The binder covered a mostly helical patch of the biofilm growth-associated repressor, where a loop ran into a helix bearing a proline among small polar side chains, with several charged residues nearby. All structures and outcomes described here were computed, and none was measured in an assay.

Target sequence: MSDKNEDKYFAYSKMLKVLCEPKRLQIIDLLSCRELCACEILEYFHISQPTLSSHMKKLEEADFIKSRRDGKNIYYRLKEESFKEIINFIADISTNTEDCICKIEN

Starting minibinder, 86 residues: GPRKRALYERLERLEPEMEELFQQALETGDPELIAIAEEWYADFQRLADRIPFLDDDGIEDTLDTQQNILDELAKEIAAVRARQAA

The predicted pose of the binder on its target:
Amino acid sequence: MSDKNEDKYFAYSKMLKVLCEPKRLQIIDLLSCRELCACEILEYFHISQPTLSSHMKKLEEADFIKSRRDGKNIYYRLKEESFKEIINFIADISTNTEDCICKIEN
Amino acid sequence: GPRKRALYERLERLEPEMEELFQQALETGDPELIAIAEEWYADFQRLADRIPFLDDDGIEDTLDTQQNILDELAKEIAAVRARQAA
Repeated sequence: MSDKNEDKYFAYSKMLKVLCEPKRLQIIDLLSCRELCACEILEYFHISQPTLSSHMKKLEEADFIKSRRDGKNIYYRLKEESFKEIINFIADISTNTEDCICKIEN
Repeated sequence: GPRKRALYERLERLEPEMEELFQQALETGDPELIAIAEEWYADFQRLADRIPFLDDDGIEDTLDTQQNILDELAKEIAAVRARQAA
């Protein structure tokens, strides 16, 4: 019985597609320093507030960030667990493991 | 193919809608709204300029972002018009 699961490839592919936007990678890099609100993030980038809101929505829906409300401000932080899962997945498929797709019985 | 054609048809619809909203913002005479509209229109144009260099998924993602600019600008215009009527 193989450990191959086509569902995991589709799931991680969808997560990776969210990261396939340069601005989202820059936002993630910025948030790795500390939790920030939208106004602080906008100071770093030449984008509109609704453009930032769209990026943050996609990142949150894919579980890469968490938001919390503090008064009128919304603060964002990275969900480190989600990044560890992606890193582990990439490591698994790019190294010779017991779960390698080439070891799946025909 | 059909998907790419549909995505470009979406863009063709969004562009005049953005121009209309920009004109509506100008018509209010509200300096703060006009500054916002100018900034957001420029951002919309930068997004549009990237589209020829993107695959179909990237185009769709960009169009979704442009749609959000339109939706939020319409809300800002409506809010200003409501205050002016009060």

From the binder's second helix, Trp40 lay against target Ser48 and Pro50, while Asp43 hydrogen-bonded to the backbone and side chain of target Ser48 and to target Thr51. Further along, Arg46 hydrogen-bonded to target His46, and Arg50 paired with target Glu21. From the third helix, Asp57, Asp61 and Asp64 met the target's basic residues, and Thr65, Asn68, Ile69 and Glu72 lined the stretch from target Pro50 to Ser54. All substitutions were made in the binder.

With Trp40Arg and Arg46Asn, the complex was predicted to be far less stable than the starting one. No reliable binding arrangement emerged, so the new contacts were unknown. Losing the aromatic cover on target Pro50 may have mattered, as may shortening the side chain that reached target His46.

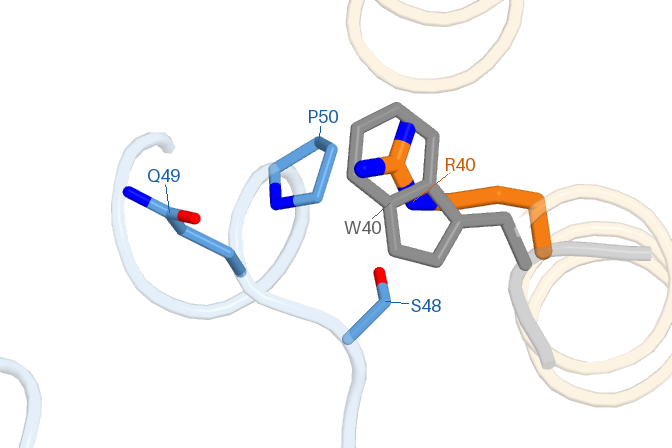
Trp40Arg beside target Ser48, Gln49 and Pro50, with the old side chain gray, the new one orange and target residues blue, as in all close-ups. Only one of the repeated predictions is pictured each time, with dashes for its possible hydrogen bonds; the text follows the consensus of the predictions, so the two can differ.

In the model, Asp43Gly and Ile69Val appeared to leave the starting design far worse at binding. The variant could not be placed with confidence. Glycine had no side chain to hydrogen-bond with target Ser48 and Thr51, and valine offered target Pro50 less surface, so either could have contributed.

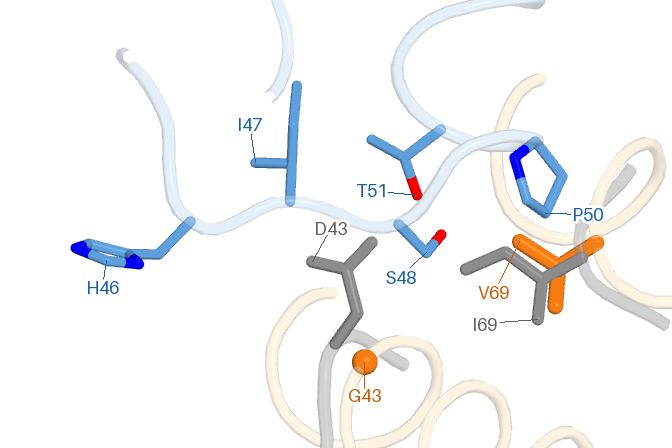
Asp43Gly and Ile69Val near target Ile47, Ser48, Pro50 and Thr51.

Under Glu39Asp, Asp43Tyr and Asp61Gly, the predicted interface became far weaker than at the start. Its geometry was uncertain. Binder Glu39 had only grazed the target's loop, so the likelier causes were a bulky ring replacing the hydrogen-bonding Asp43 and the removal of Asp61's salt bridges to target Arg24 and Lys58.

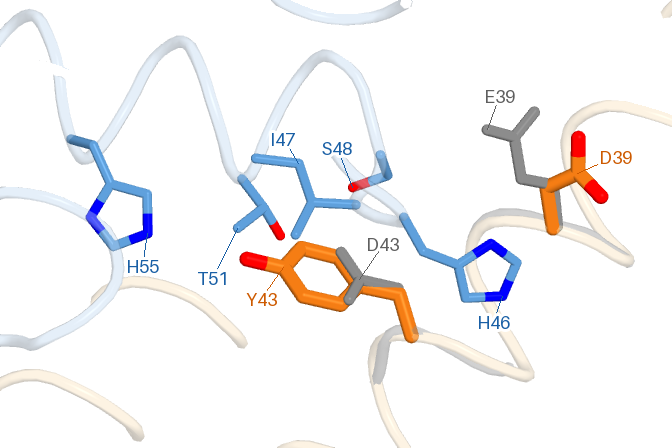
Asp43Tyr and Glu39Asp, overlaid on the earlier design's pose, near target Ile47, Ser48 and Thr51.

When Trp40Gly and Glu72Phe were applied, predicted binding went down, and the starting design was retained. Both original residues had rested against target Pro50. The variant's position was unresolved, but any benefit from a ring at position 72 apparently failed to offset removing the one at position 40.

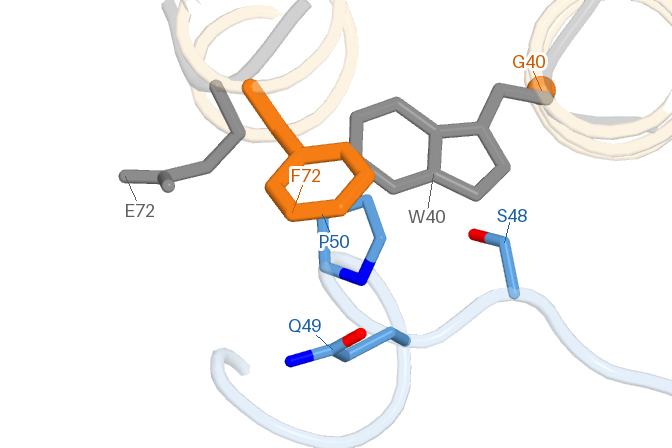
Glu72Phe and Trp40Gly around target Ser48, Gln49 and Pro50.

Trp40Tyr with Gln66Ile amounted to a predicted improvement and became the best design so far. Tyrosine lay against target Ser48 and Pro50 as tryptophan had, consistent with the general tendency of aromatic faces to stack on proline. Binder position 66, in the third helix, made no lasting target contact before or after. The contacts did not reveal which substitution helped, and both were carried forward.

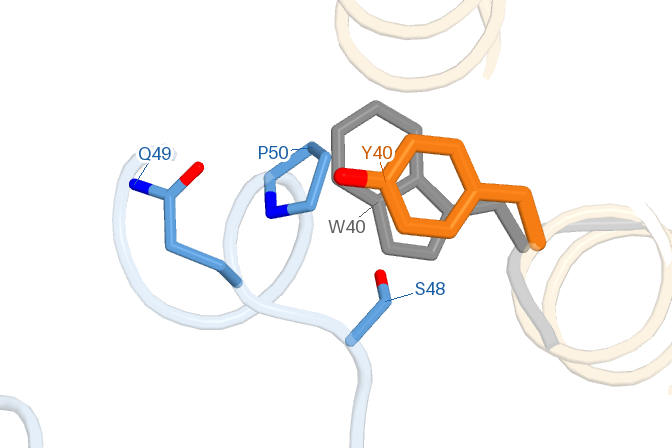
Trp40Tyr beside target Ser48, Gln49 and Pro50.

Once this design acquired Tyr40Asp and Arg50Glu, its complex was expected to be far less stable. No dependable arrangement was found. Aspartate removed the ring beside target Pro50, and glutamate probably turned an attraction to target Glu21 into a repulsion.

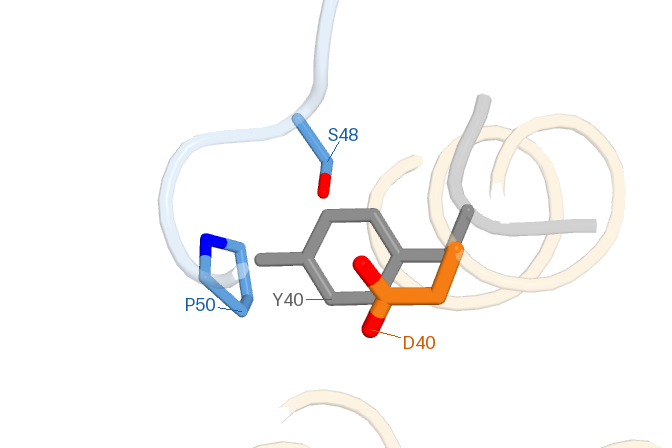
Tyr40Asp beside target Ser48 and Pro50.

Arg46Met, Asp57Tyr and Glu72Arg appeared in the model to leave the binder worse at binding than the best design so far. Methionine only brushed target His46, as arginine had in that design, and Arg72 still lay against target Pro50. The clearest change was at binder position 57, where a salt bridge to target Lys17 gave way to simple packing, a plausible but unisolated cause.

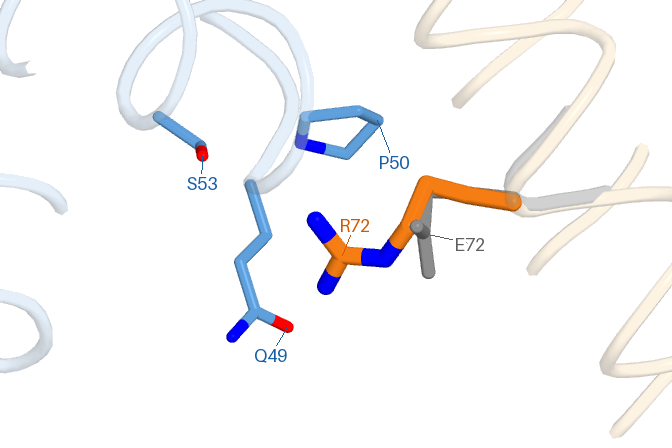
Glu72Arg near target Gln49, Pro50 and Ser53.

Under Asp64Glu and Glu72Lys, the computed interface became far weaker. The binder had no well-defined position. Glutamate kept the charge that had paired with target Lys58, though its extra length may have fitted poorly, while lysine reversed the charge beside target Pro50. Neither clearly explained so large a loss.

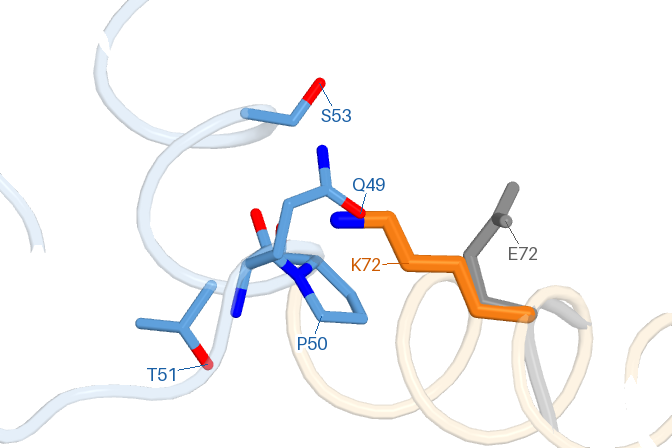
Glu72Lys, overlaid on the earlier design's pose, near target Gln49, Pro50, Thr51 and Ser53.

When Asn68Ser and Ile69Leu were introduced, predicted binding fell steeply. The new contacts could not be trusted, but serine may have been too short to span the backbone of target Pro50 and the side chain of target Ser54 as asparagine had. Binder Ile69 had touched the target only lightly, although leucine's different branching could also have disturbed the fit.

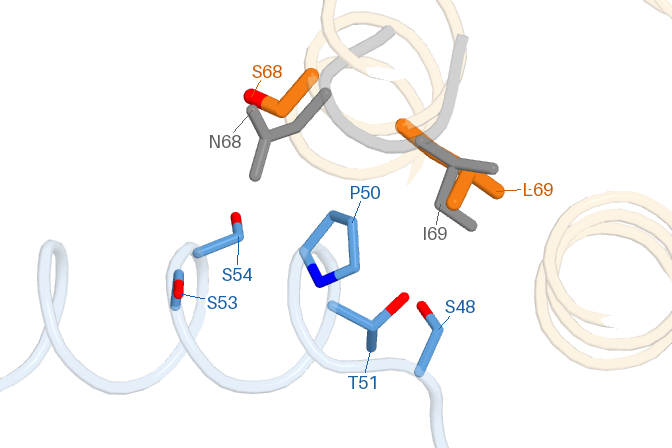
Ile69Leu and Asn68Ser near target Ser48, Pro50, Thr51 and Ser54.

Asp43Gly with Asp57Gly was a large predicted setback. No convincing complex formed. The pair removed the carboxylates that had engaged target Ser48, Thr51 and Lys17, and glycine's flexibility may also have loosened both binder helices.

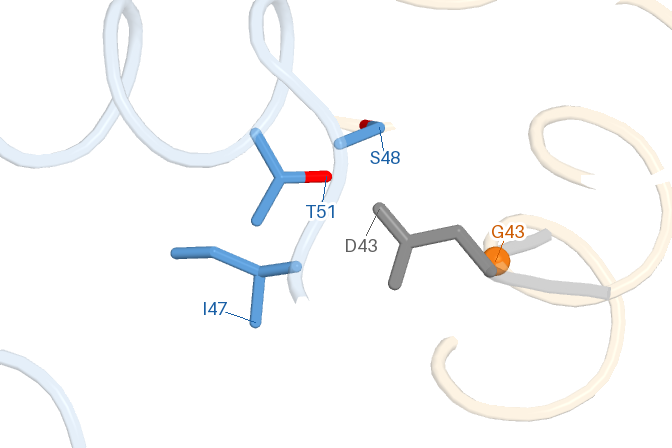
Asp43Gly, overlaid on the earlier design's pose, beside target Ile47, Ser48 and Thr51.

With Asp43Tyr, Thr65Asn and Glu72His, the complex was predicted to be far less stable. Its structure remained uncertain. Tyrosine was unlikely to reproduce aspartate's compact hydrogen bonding at target Ser48, but the other substitutions also altered side chains that had rested on target Thr51, Ser54 and Pro50.

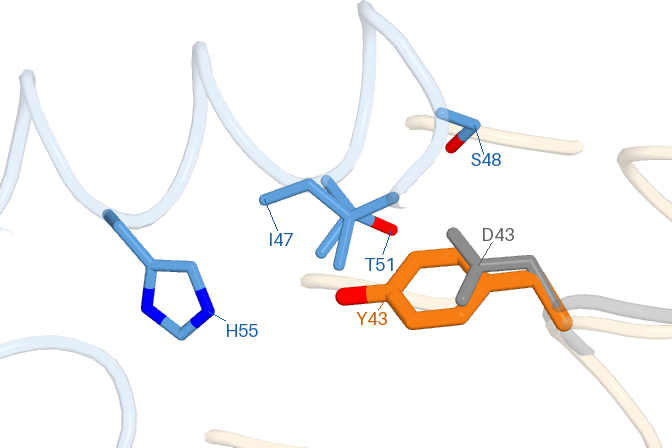
Asp43Tyr, overlaid on the earlier design's pose, near target Ile47, Ser48, Thr51 and His55.

In the model, Asp43Asn, Arg50Lys and Glu72Tyr appeared to leave the binder far worse at binding. It could not be positioned reliably. Asparagine kept aspartate's size without its charge, suggesting that target Ser48 and Thr51 preferred a carboxylate, as the exposed hydrogen-bond donors at the start of a helix often do. Lysine's shorter reach toward target Glu21, or the new tyrosine, could also have contributed.

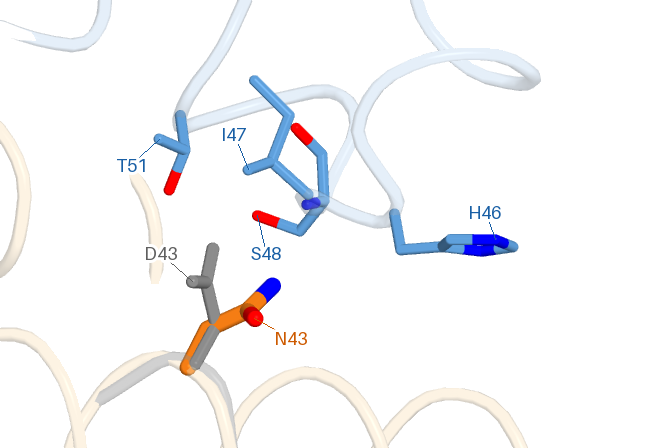
Asp43Asn, overlaid on the earlier design's pose, near target His46, Ile47, Ser48 and Thr51.

Under Glu15Lys, Leu47Asn and Glu72Trp, the predicted interface became stronger, and all three joined Tyr40 and Ile66 in the best design so far. Where glutamate had met only target Pro50, the broad tryptophan ring also covered target Gln49 and Ser53. This was the likeliest source of the gain, though it was not tested alone: position 15, in the first helix, had no persistent target contact, and position 47 still only skimmed target Thr51. Meanwhile, the hydrogen bond to target Ser54 passed from binder Asn68 to Thr65.

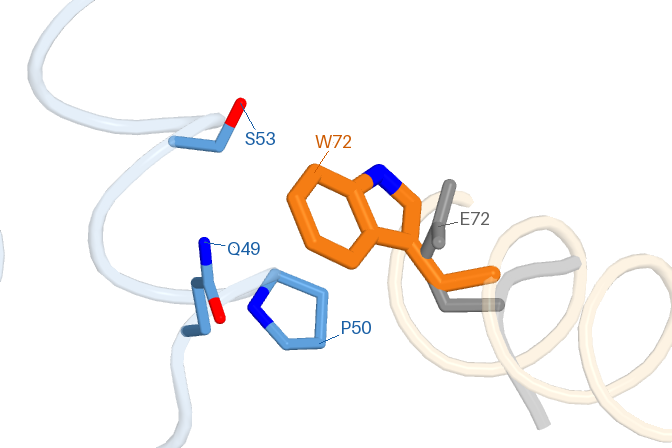
Glu72Trp beside target Gln49, Pro50 and Ser53.

When Arg46Glu, Arg50Leu and Ile69Leu were applied to that design, predicted binding dropped sharply. Glutamate lost the hydrogen bonds to target His46, and Leu50 lost the salt bridge to target Glu21, whereas Leu69 stayed against target Pro50. Binder Glu39 gained contact with target Ser48, but Asp43 and Trp72 drew away from target Ile47 and Ser53, respectively. The arginines had probably helped to secure the second helix, although a cost from Leu69 could not be excluded.

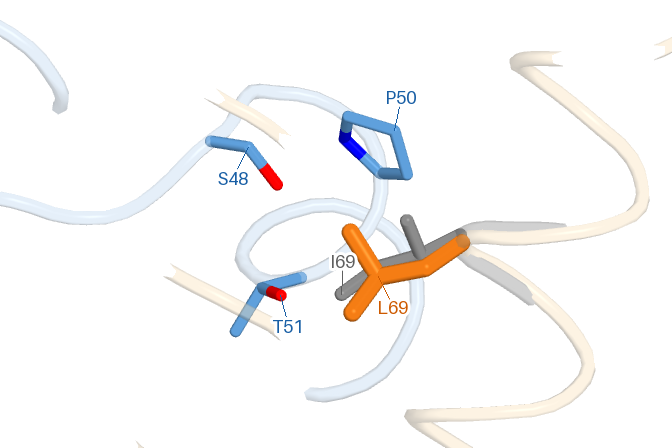
Ile69Leu beside target Ser48, Pro50 and Thr51.

Phe53Glu with Thr65Ile was a predicted improvement and became the best design so far. Isoleucine kept threonine's packing against target Thr51 and Ser54 with a larger nonpolar surface, and the hydrogen bond to that serine returned to binder Asn68. This may have outweighed the loss of the salt bridge between binder Asp64 and target Lys58. Binder position 53 made no sustained target contact in either form, but an indirect contribution remained possible.

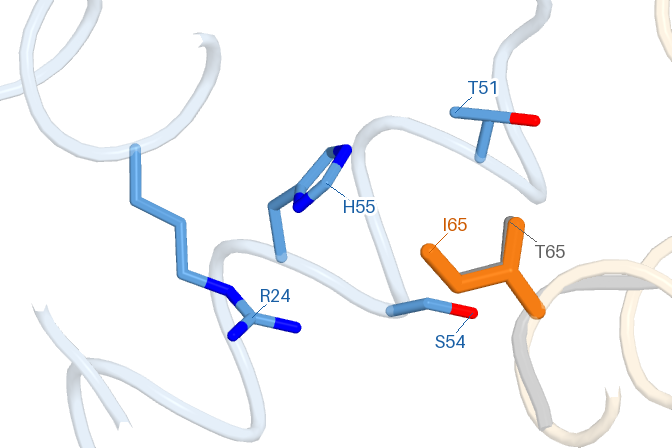
Thr65Ile among target Arg24, Thr51, Ser54 and His55.

With Arg13Thr and Gln67Glu, the complex was expected to be about as stable as before, and neither was kept. Neither position engaged the target steadily before or after, and an added hydrogen bond from binder Arg46 to target His46 brought no evident benefit.

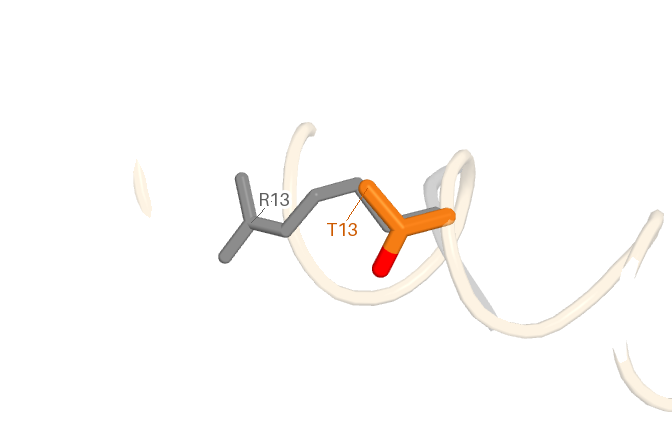
Arg13Thr, with no target residue close enough to be drawn.

The best design overall carried Glu15Lys, Trp40Tyr, Leu47Asn, Phe53Glu, Thr65Ile, Gln66Ile and Glu72Trp. It was predicted to bind far better than the starting design, through a confidently modelled interface.

Final sequence: GPRKRALYERLERLKPEMEELFQQALETGDPELIAIAEEYYADFQRNADRIPELDDDGIEDTLDIIQNILDWLAKEIAAVRARQAA

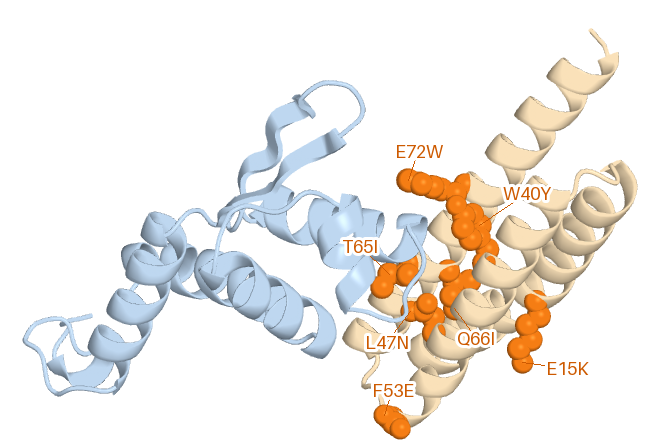
The whole final complex, with the target pale blue, the binder pale orange and side chains that differ from the start as orange spheres.

The predictions favored a binder that surrounded target Pro50 with tyrosine at position 40, isoleucine at 69 and tryptophan at 72, and laid a nonpolar Ile65 against target Thr51 and Ser54. Within that packing, they favored Asp43 hydrogen-bonded to target Ser48 and Thr51, and Asn68 linking the backbone of target Pro50 to target Ser54. Around it, they favored Arg46 and Arg50 facing target His46 and Glu21, and Asp57 and Asp61 facing target Lys17 and Arg24. Because substitutions always came in groups, each preference remained an inference. The changes the predictions argued against were replacing Asp43, even with asparagine, removing the ring at position 40, shortening Asn68, placing a positive charge at 72, and stripping or reversing the charges at binder positions 46, 50, 57 and 61.